Side chains at the interface of a minibinder and carboxymuconolactone decarboxylase

A lone methionine stood out on the mostly helical site we are going to look at, among leucines, isoleucines, threonines and glutamates. The target was carboxymuconolactone decarboxylase from Micrococcaceae, and its partner was a 73-residue minibinder.

Here is the target: MSAQSENPVLETIGAITNASLGRSDLPADALLMIRIAALAAVDARPVSYLAHVGPSIESGVTARDVQNVLVAVAPIIGTARTMSAAINITEALGFAIAVLEEETK

And here is the starting binder: NNISPSLFLRLSRIAAFVGVILVAIARGELPVQFISPEILEEFKSFFDKYGDPKKQAEFDRAYEIVKAMLEAQ

This is the structural model for those sequences.
């Protein structure tokens, strides 16, 4: 392992995520909204959203889009998991902001 | 102190994103429970640095509303 990854599972997941993005005919924003819906369905923690939030915003996914995704999945995943998803996404945004500000130093 | 064009675009898009969230919370479109006081201040600091100046007045108004909502809890 020349890169000396501290977490090869996460590195592998990242590589699959990027390959999947490149192989879909779906618009990138639609694909990323589908990923957010799946993360909400599995009750993902903020760190899982963090890997997807930046690419989603860069692809044009808006806050309104994310709100609409959560509205769409609420009848399926239930109120508690939908609220948990919203909180976790907001926390992931806070983490993403901190990471980006560190890059400007 | 030059920020690369790609980094600046990412900062600006994220600032727009957090601005829309805060405005939605201020309007009652999203529950205030989605944001903590700590995250609110991070959103404000970030938007002040990288947000669209044309949106600054709207953002500042939303910030004060959400801050007041959190203090009332």
């Amino acid at each position: 392992m020349s890169a000396q990854s501290e977490n090869p599972v996460l590195e592998t997941i990242g590589a699959i995520t990027n390959a999947s993005l490149g192989r879909s005919d779906l618009p990138a924003d639609a694909l990323l909204m589908i990923r957010i819906a799946a993360l909400a369905a599995v009750d993902a923690r903020p760190v899982s959203y963090l890997a997807h939030v930046g690419p989603s915003i860069e692809s044009g996914v808006t806050a309104r889009d994310v709100q609409n995704v959560l509205v769409a999945v609420a009848p399926i995943i239930g109120t508690a998991r939908t609220m948990s998803a919203a909180i976790n996404i907001t926390e992931a945004l806070g983490f993403a902001i901190a990471v980006l500000e560190e890059e400007t130093k | 102190n030059n920020i690369s064009p790609s980094l600046f675009l990412r900062l600006s898009r994220i600032a727009a994103f957090v601005g829309v969230i805060l405005v939605a919370i201020a309007r009652g479109e999203l529950p205030v429970q989605f944001i903590s006081p700590e995250i609110l201040e991070e959103f404000k600091s970030f938007f002040d640095k990288y947000g669209d100046p044309k949106k600054q007045a709207e953002f500042d108004r939303a910030y004060e509303i959400v801050k007041a909502m959190l203090e009332a809890q």

Nothing here rests on a binding measurement; every structure and effect was predicted. Each round altered the best design so far, which I'll call the template.

We began with F17M, in the binder's first helix, and the complex was likely no different in strength from the template's. Methionine kept the phenylalanine's contacts with target I57, T62 and A63 but lost L93, so the ring seemed dispensable. The template stayed.

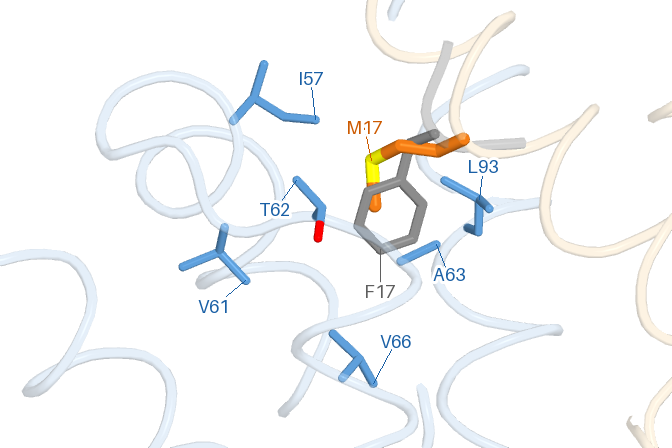
F17M near target I57, T62, A63 and L93, with the old side chain in gray, the new one in orange and target residues in blue. These views use one predicted model apiece and draw its polar contacts as dashes; the discussion ignores those that don't recur across predictions.

Round two paired V18F in the first helix with K49R in the second, and the prediction was far worse binding. Binder V18 had only grazed target I97, while K49 had formed a salt bridge with target E101. The variant could not be placed reliably. Crowding by the new ring was one possibility, but neither change was tested alone, and both were dropped.

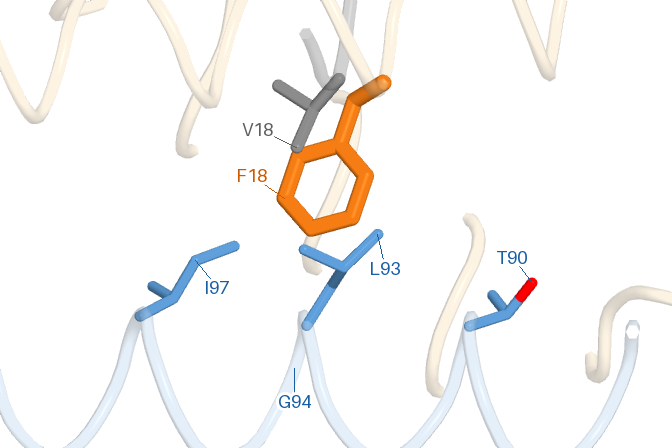
V18F beside target T90, L93, G94 and I97.

Carrying I14L, in the first helix, the binder formed a predicted interaction far stronger than the template's. Isoleucine had touched target I57 and L100; leucine kept those and reached A96 and I97 too. Binder L7 and R10 also settled against target L100, although binder F17 left target I57. Moving the branch one carbon outward probably suited this hydrophobic patch better. This became the template.

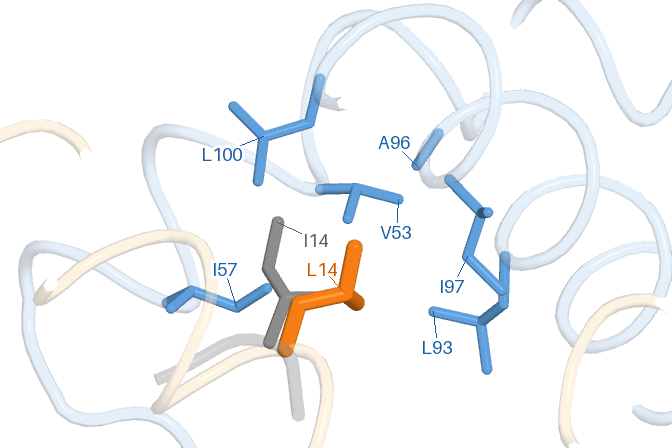
I14L among target I57, A96, I97 and L100.

With R13F in round four, the complex was likely looser. Both side chains lay against target I57, so the ring found no new partner, and binder L7 lost contact with target L100. Perhaps arginine's positive charge was better company for nearby target E58. The arginine stayed.

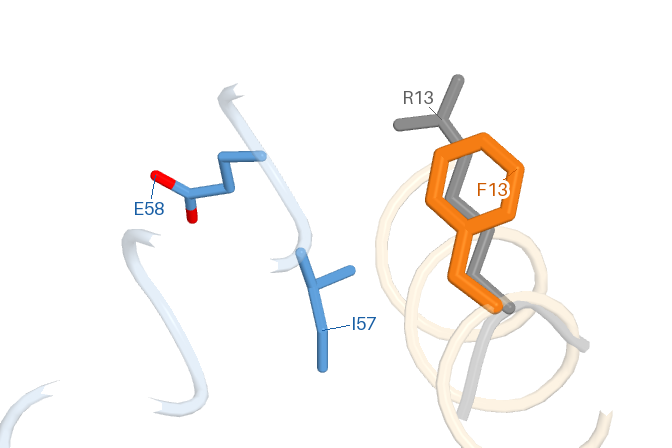
R13F next to target I57 and E58.

Round five combined L7S in the first helix with E42K in the second, and the binder was predicted to bind worse. Leucine had rested on target L100, E103 and T104, whereas serine only brushed T104. The lysine lay against target G94, which glutamate had scarcely reached. Lost leucine packing was a plausible cause, though the charge reversal could have contributed. Neither was kept.

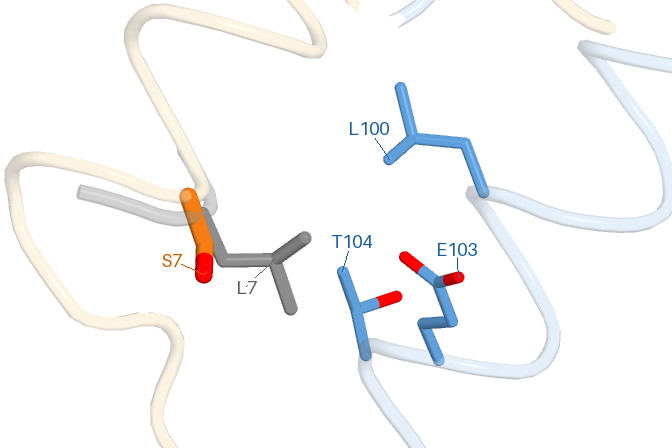
L7S facing target L100, E103 and T104.

Given V20E in the first helix and F34I in the connecting loop, the binder made a stronger computed interaction. Glutamate kept valine's contact with target A63 and added a hydrogen bond to its backbone. Isoleucine held on to target A86 and M83, our methionine, and gained I87, while a backbone hydrogen bond to target T90 disappeared. Either change could have been responsible, and both entered the template.

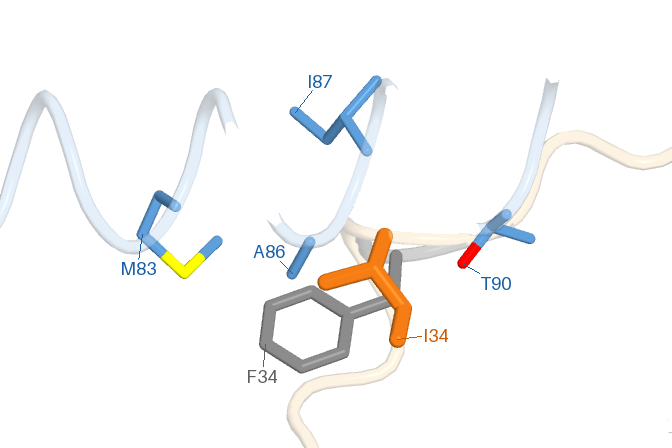
F34I alongside target M83, A86, I87 and T90.

Round seven brought L30S to that loop, and the complex was likely far looser. Leucine had leaned on target Q67; with serine, no dependable arrangement of the two proteins emerged. That contact hardly explained so large a loss, so the leucine may also have supported the loop's shape. It was retained.

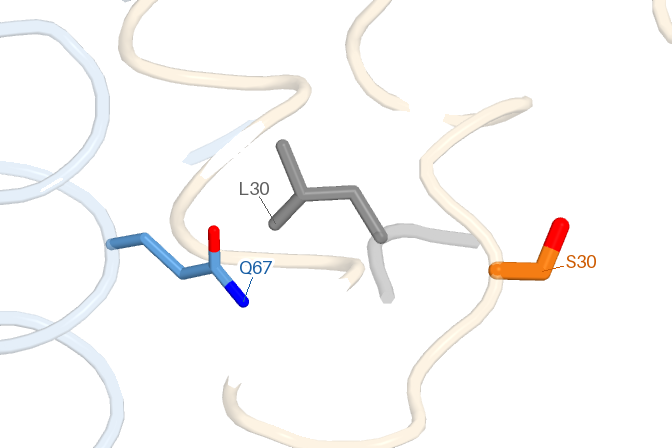
L30S near target Q67, with the variant laid onto the earlier design's pose.

Next came I21W, in the first helix, and the prediction was better binding. Isoleucine had reached only target A63. Tryptophan spread across A63, V66, I89 and L93 and formed a hydrogen bond with target T90. Binder I39 also met target T90 and E91, while binder F43 left T90. A broad ring with a hydrogen-bond donor apparently suited a hydrophobic surface interrupted by a hydroxyl. The change was carried forward.

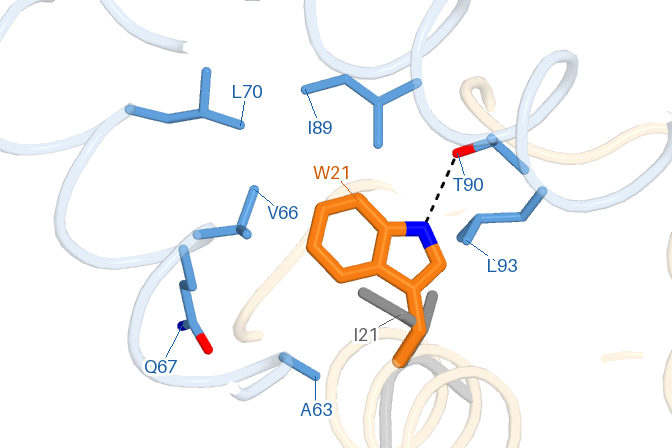
I21W among target A63, V66, I89, T90 and L93.

Carrying E20M and I34L in round nine, the binder matched the template's predicted interaction. Methionine barely reached target A63, where glutamate had rested, and leucine added target M83 to the existing contacts with A86 and I87. The effects may have been small or may have cancelled, and the template stood.

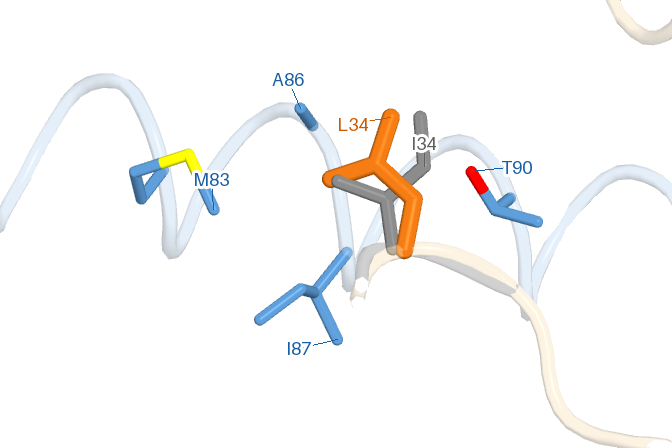
I34L beside target M83, A86 and I87.

With F17Y, the complex was likely about as tight as before. Tyrosine preserved the contacts with target I57, T62, A63 and L93 but gave up V66. Its hydroxyl found no hydrogen-bond partner on the target, and phenylalanine stayed.

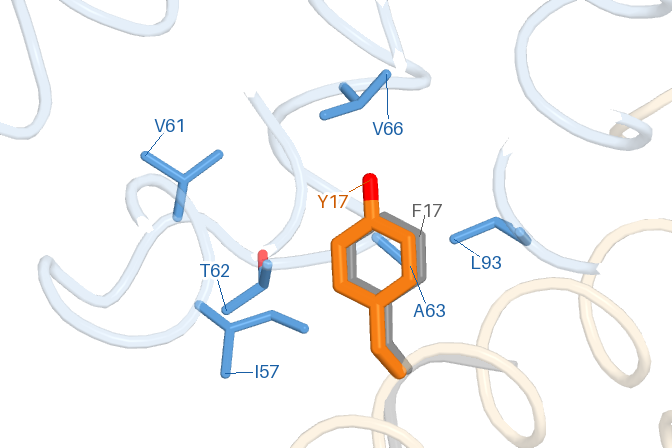
F17Y near target I57, T62, A63, V66 and L93.

Round eleven joined F17V to E20Q, and computed binding was about the same. Valine only skimmed the patch that phenylalanine had covered, while glutamine made a hydrogen bond to the backbone of target A63. Compensation was possible, but the methionine and tyrosine results also suggested that binder position 17 was tolerant, despite its broad contact. Neither change was adopted.

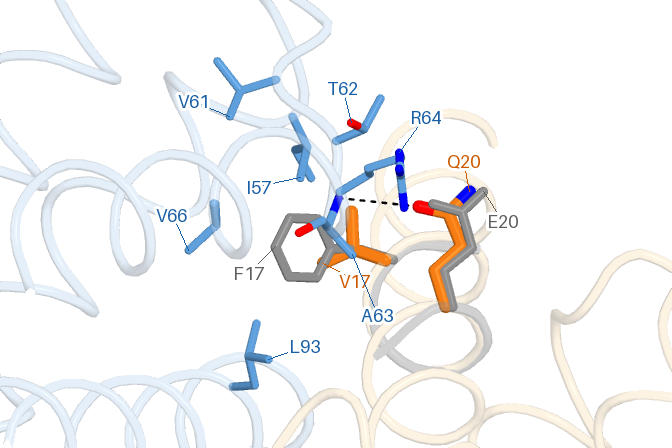
F17V and E20Q with target I57, V61, A63 and L93.

Bearing I34K and E42Q, the binder formed an interaction expected to equal the template's. Lysine kept target I87, presumably through its hydrocarbon stem, but lost A86. Glutamine drew closer than glutamate to target G94 and I97 and hydrogen-bonded to the G94 backbone. This trade left the template in place.

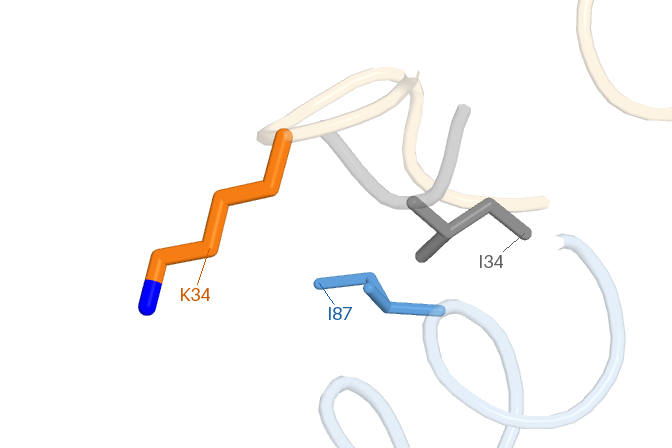
I34K beside target I87, with the old binder laid onto the new pose.

Round thirteen put E42Y and F43W into the second helix, and the complex was likely neither tighter nor looser. Tyrosine covered target G94, I97 and A98, bonding to the A98 backbone, and tryptophan added target T90 to phenylalanine's L93 and I97. The contacts did not explain why this extra surface brought no gain. The pair was set aside.

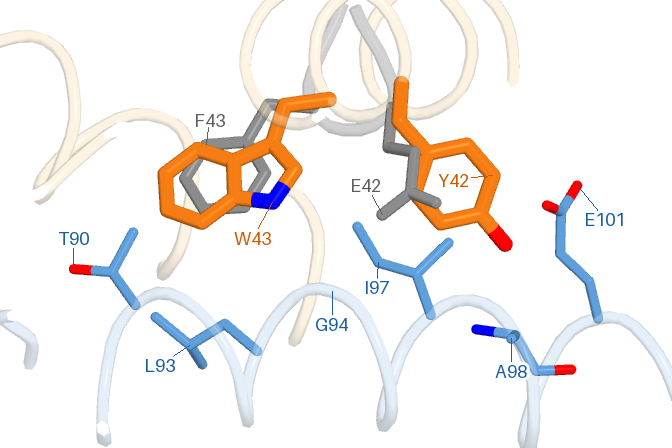
F43W and E42Y along target T90, L93, G94, I97 and A98.

For I35K, in the loop, the prediction was essentially unchanged binding. Isoleucine had sat against target T90, whereas lysine had no lasting partner, and neighboring binder I34 lost target A86 and I87. New contacts, including binder P31 with target A86, may have made up the difference. The template was kept.

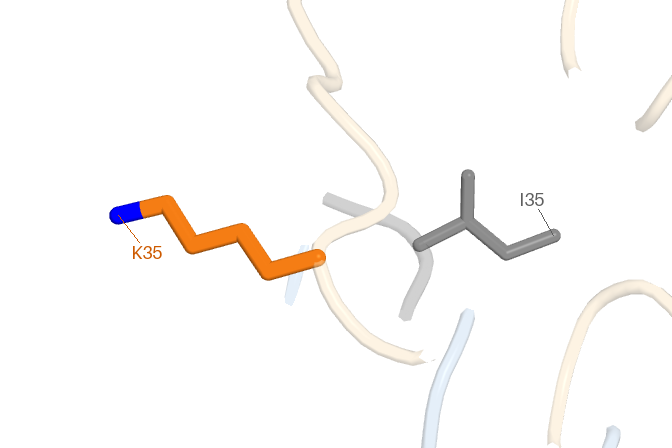
I35K, with the old binder laid onto the new pose and no target residue close enough to draw.

With V18I and Y50K, the binder's modelled interaction was on a par with the template's. Isoleucine met target L93 just as valine had. Tyrosine had only grazed target E101 and T104, so there was probably little to lose when lysine failed to engage them. Neither change went forward.

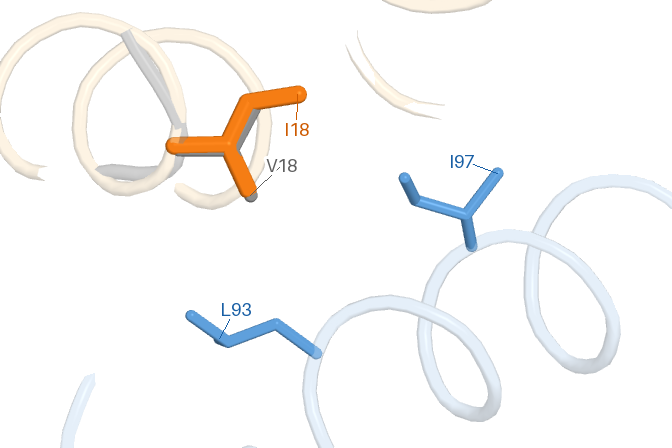
V18I next to target L93 and I97.

Round sixteen tried L11H with E29Q, and the complex was likely just as tight. Histidine retained leucine's contacts with target L100 and T104 and hydrogen-bonded to the L100 backbone. Glutamine gave up the salt bridge to target R64, which therefore seemed inessential, at least in this pairing. The template held.

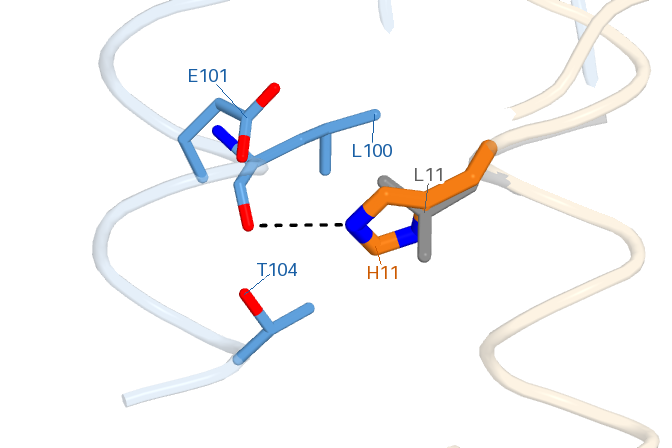
L11H facing target L100, E101 and T104.

Then came I3V near the binder's amino terminus and A24E in its first helix, with no clear difference in predicted binding. Valine touched target T104 as isoleucine had. Glutamate rested on target Q67, which alanine had hardly reached, and formed a salt bridge with target R64, but binder R10 lost its bridge to target E58. One charge pair may have offset the other, and the changes were not kept.

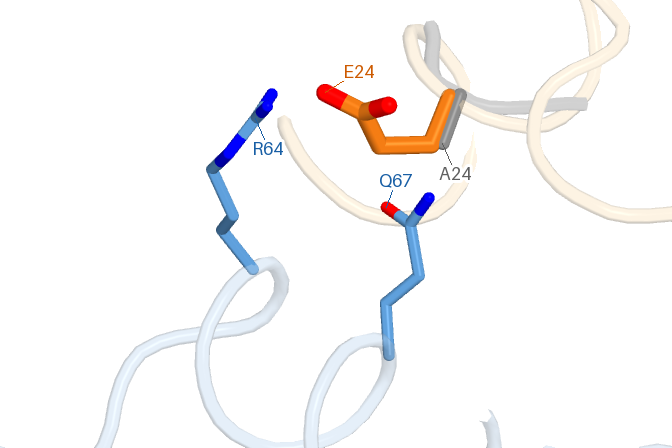
A24E near target R64 and Q67.

The best design, then, came from round eight. It carried I14L, V20E, I21W and F34I, had a confidently modelled interface, and was predicted to bind far better than the start.

Here is its sequence: NNISPSLFLRLSRLAAFVGEWLVAIARGELPVQIISPEILEEFKSFFDKYGDPKKQAEFDRAYEIVKAMLEAQ

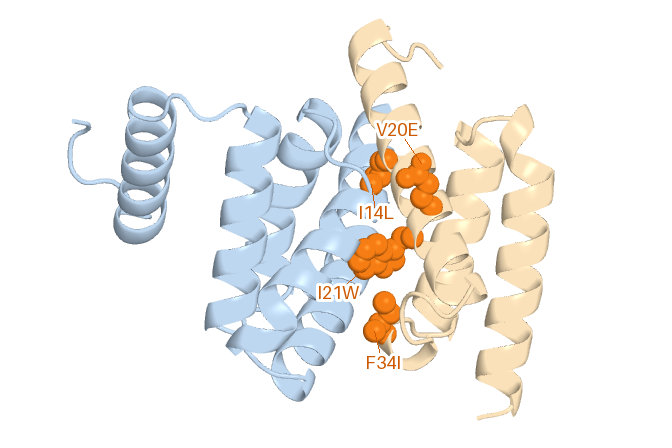
The whole final complex, with the target in pale blue, the binder in pale orange and side chains that differ from the start as orange spheres.

So what did this target want? The predictions favored well-fitted hydrophobic side chains on the binder's first helix: leucine at 14 against target A96, I97 and L100, and tryptophan at 21 spanning target A63, V66, I89 and L93 while bonding to T90. They also favored keeping binder L30 by target Q67 and binder R13 by target I57. Binder E20 and I34 were supported as a pair, and the case for L7 likewise came from a double change.

The predictions argued against serine at binder position 30, phenylalanine at 13, and the combinations of V18F with K49R and L7S with E42K. Binder positions 17 and 35 accepted the alternatives tried, while larger rings at 42 and 43 or an added salt bridge to target R64 came with no net predicted gain.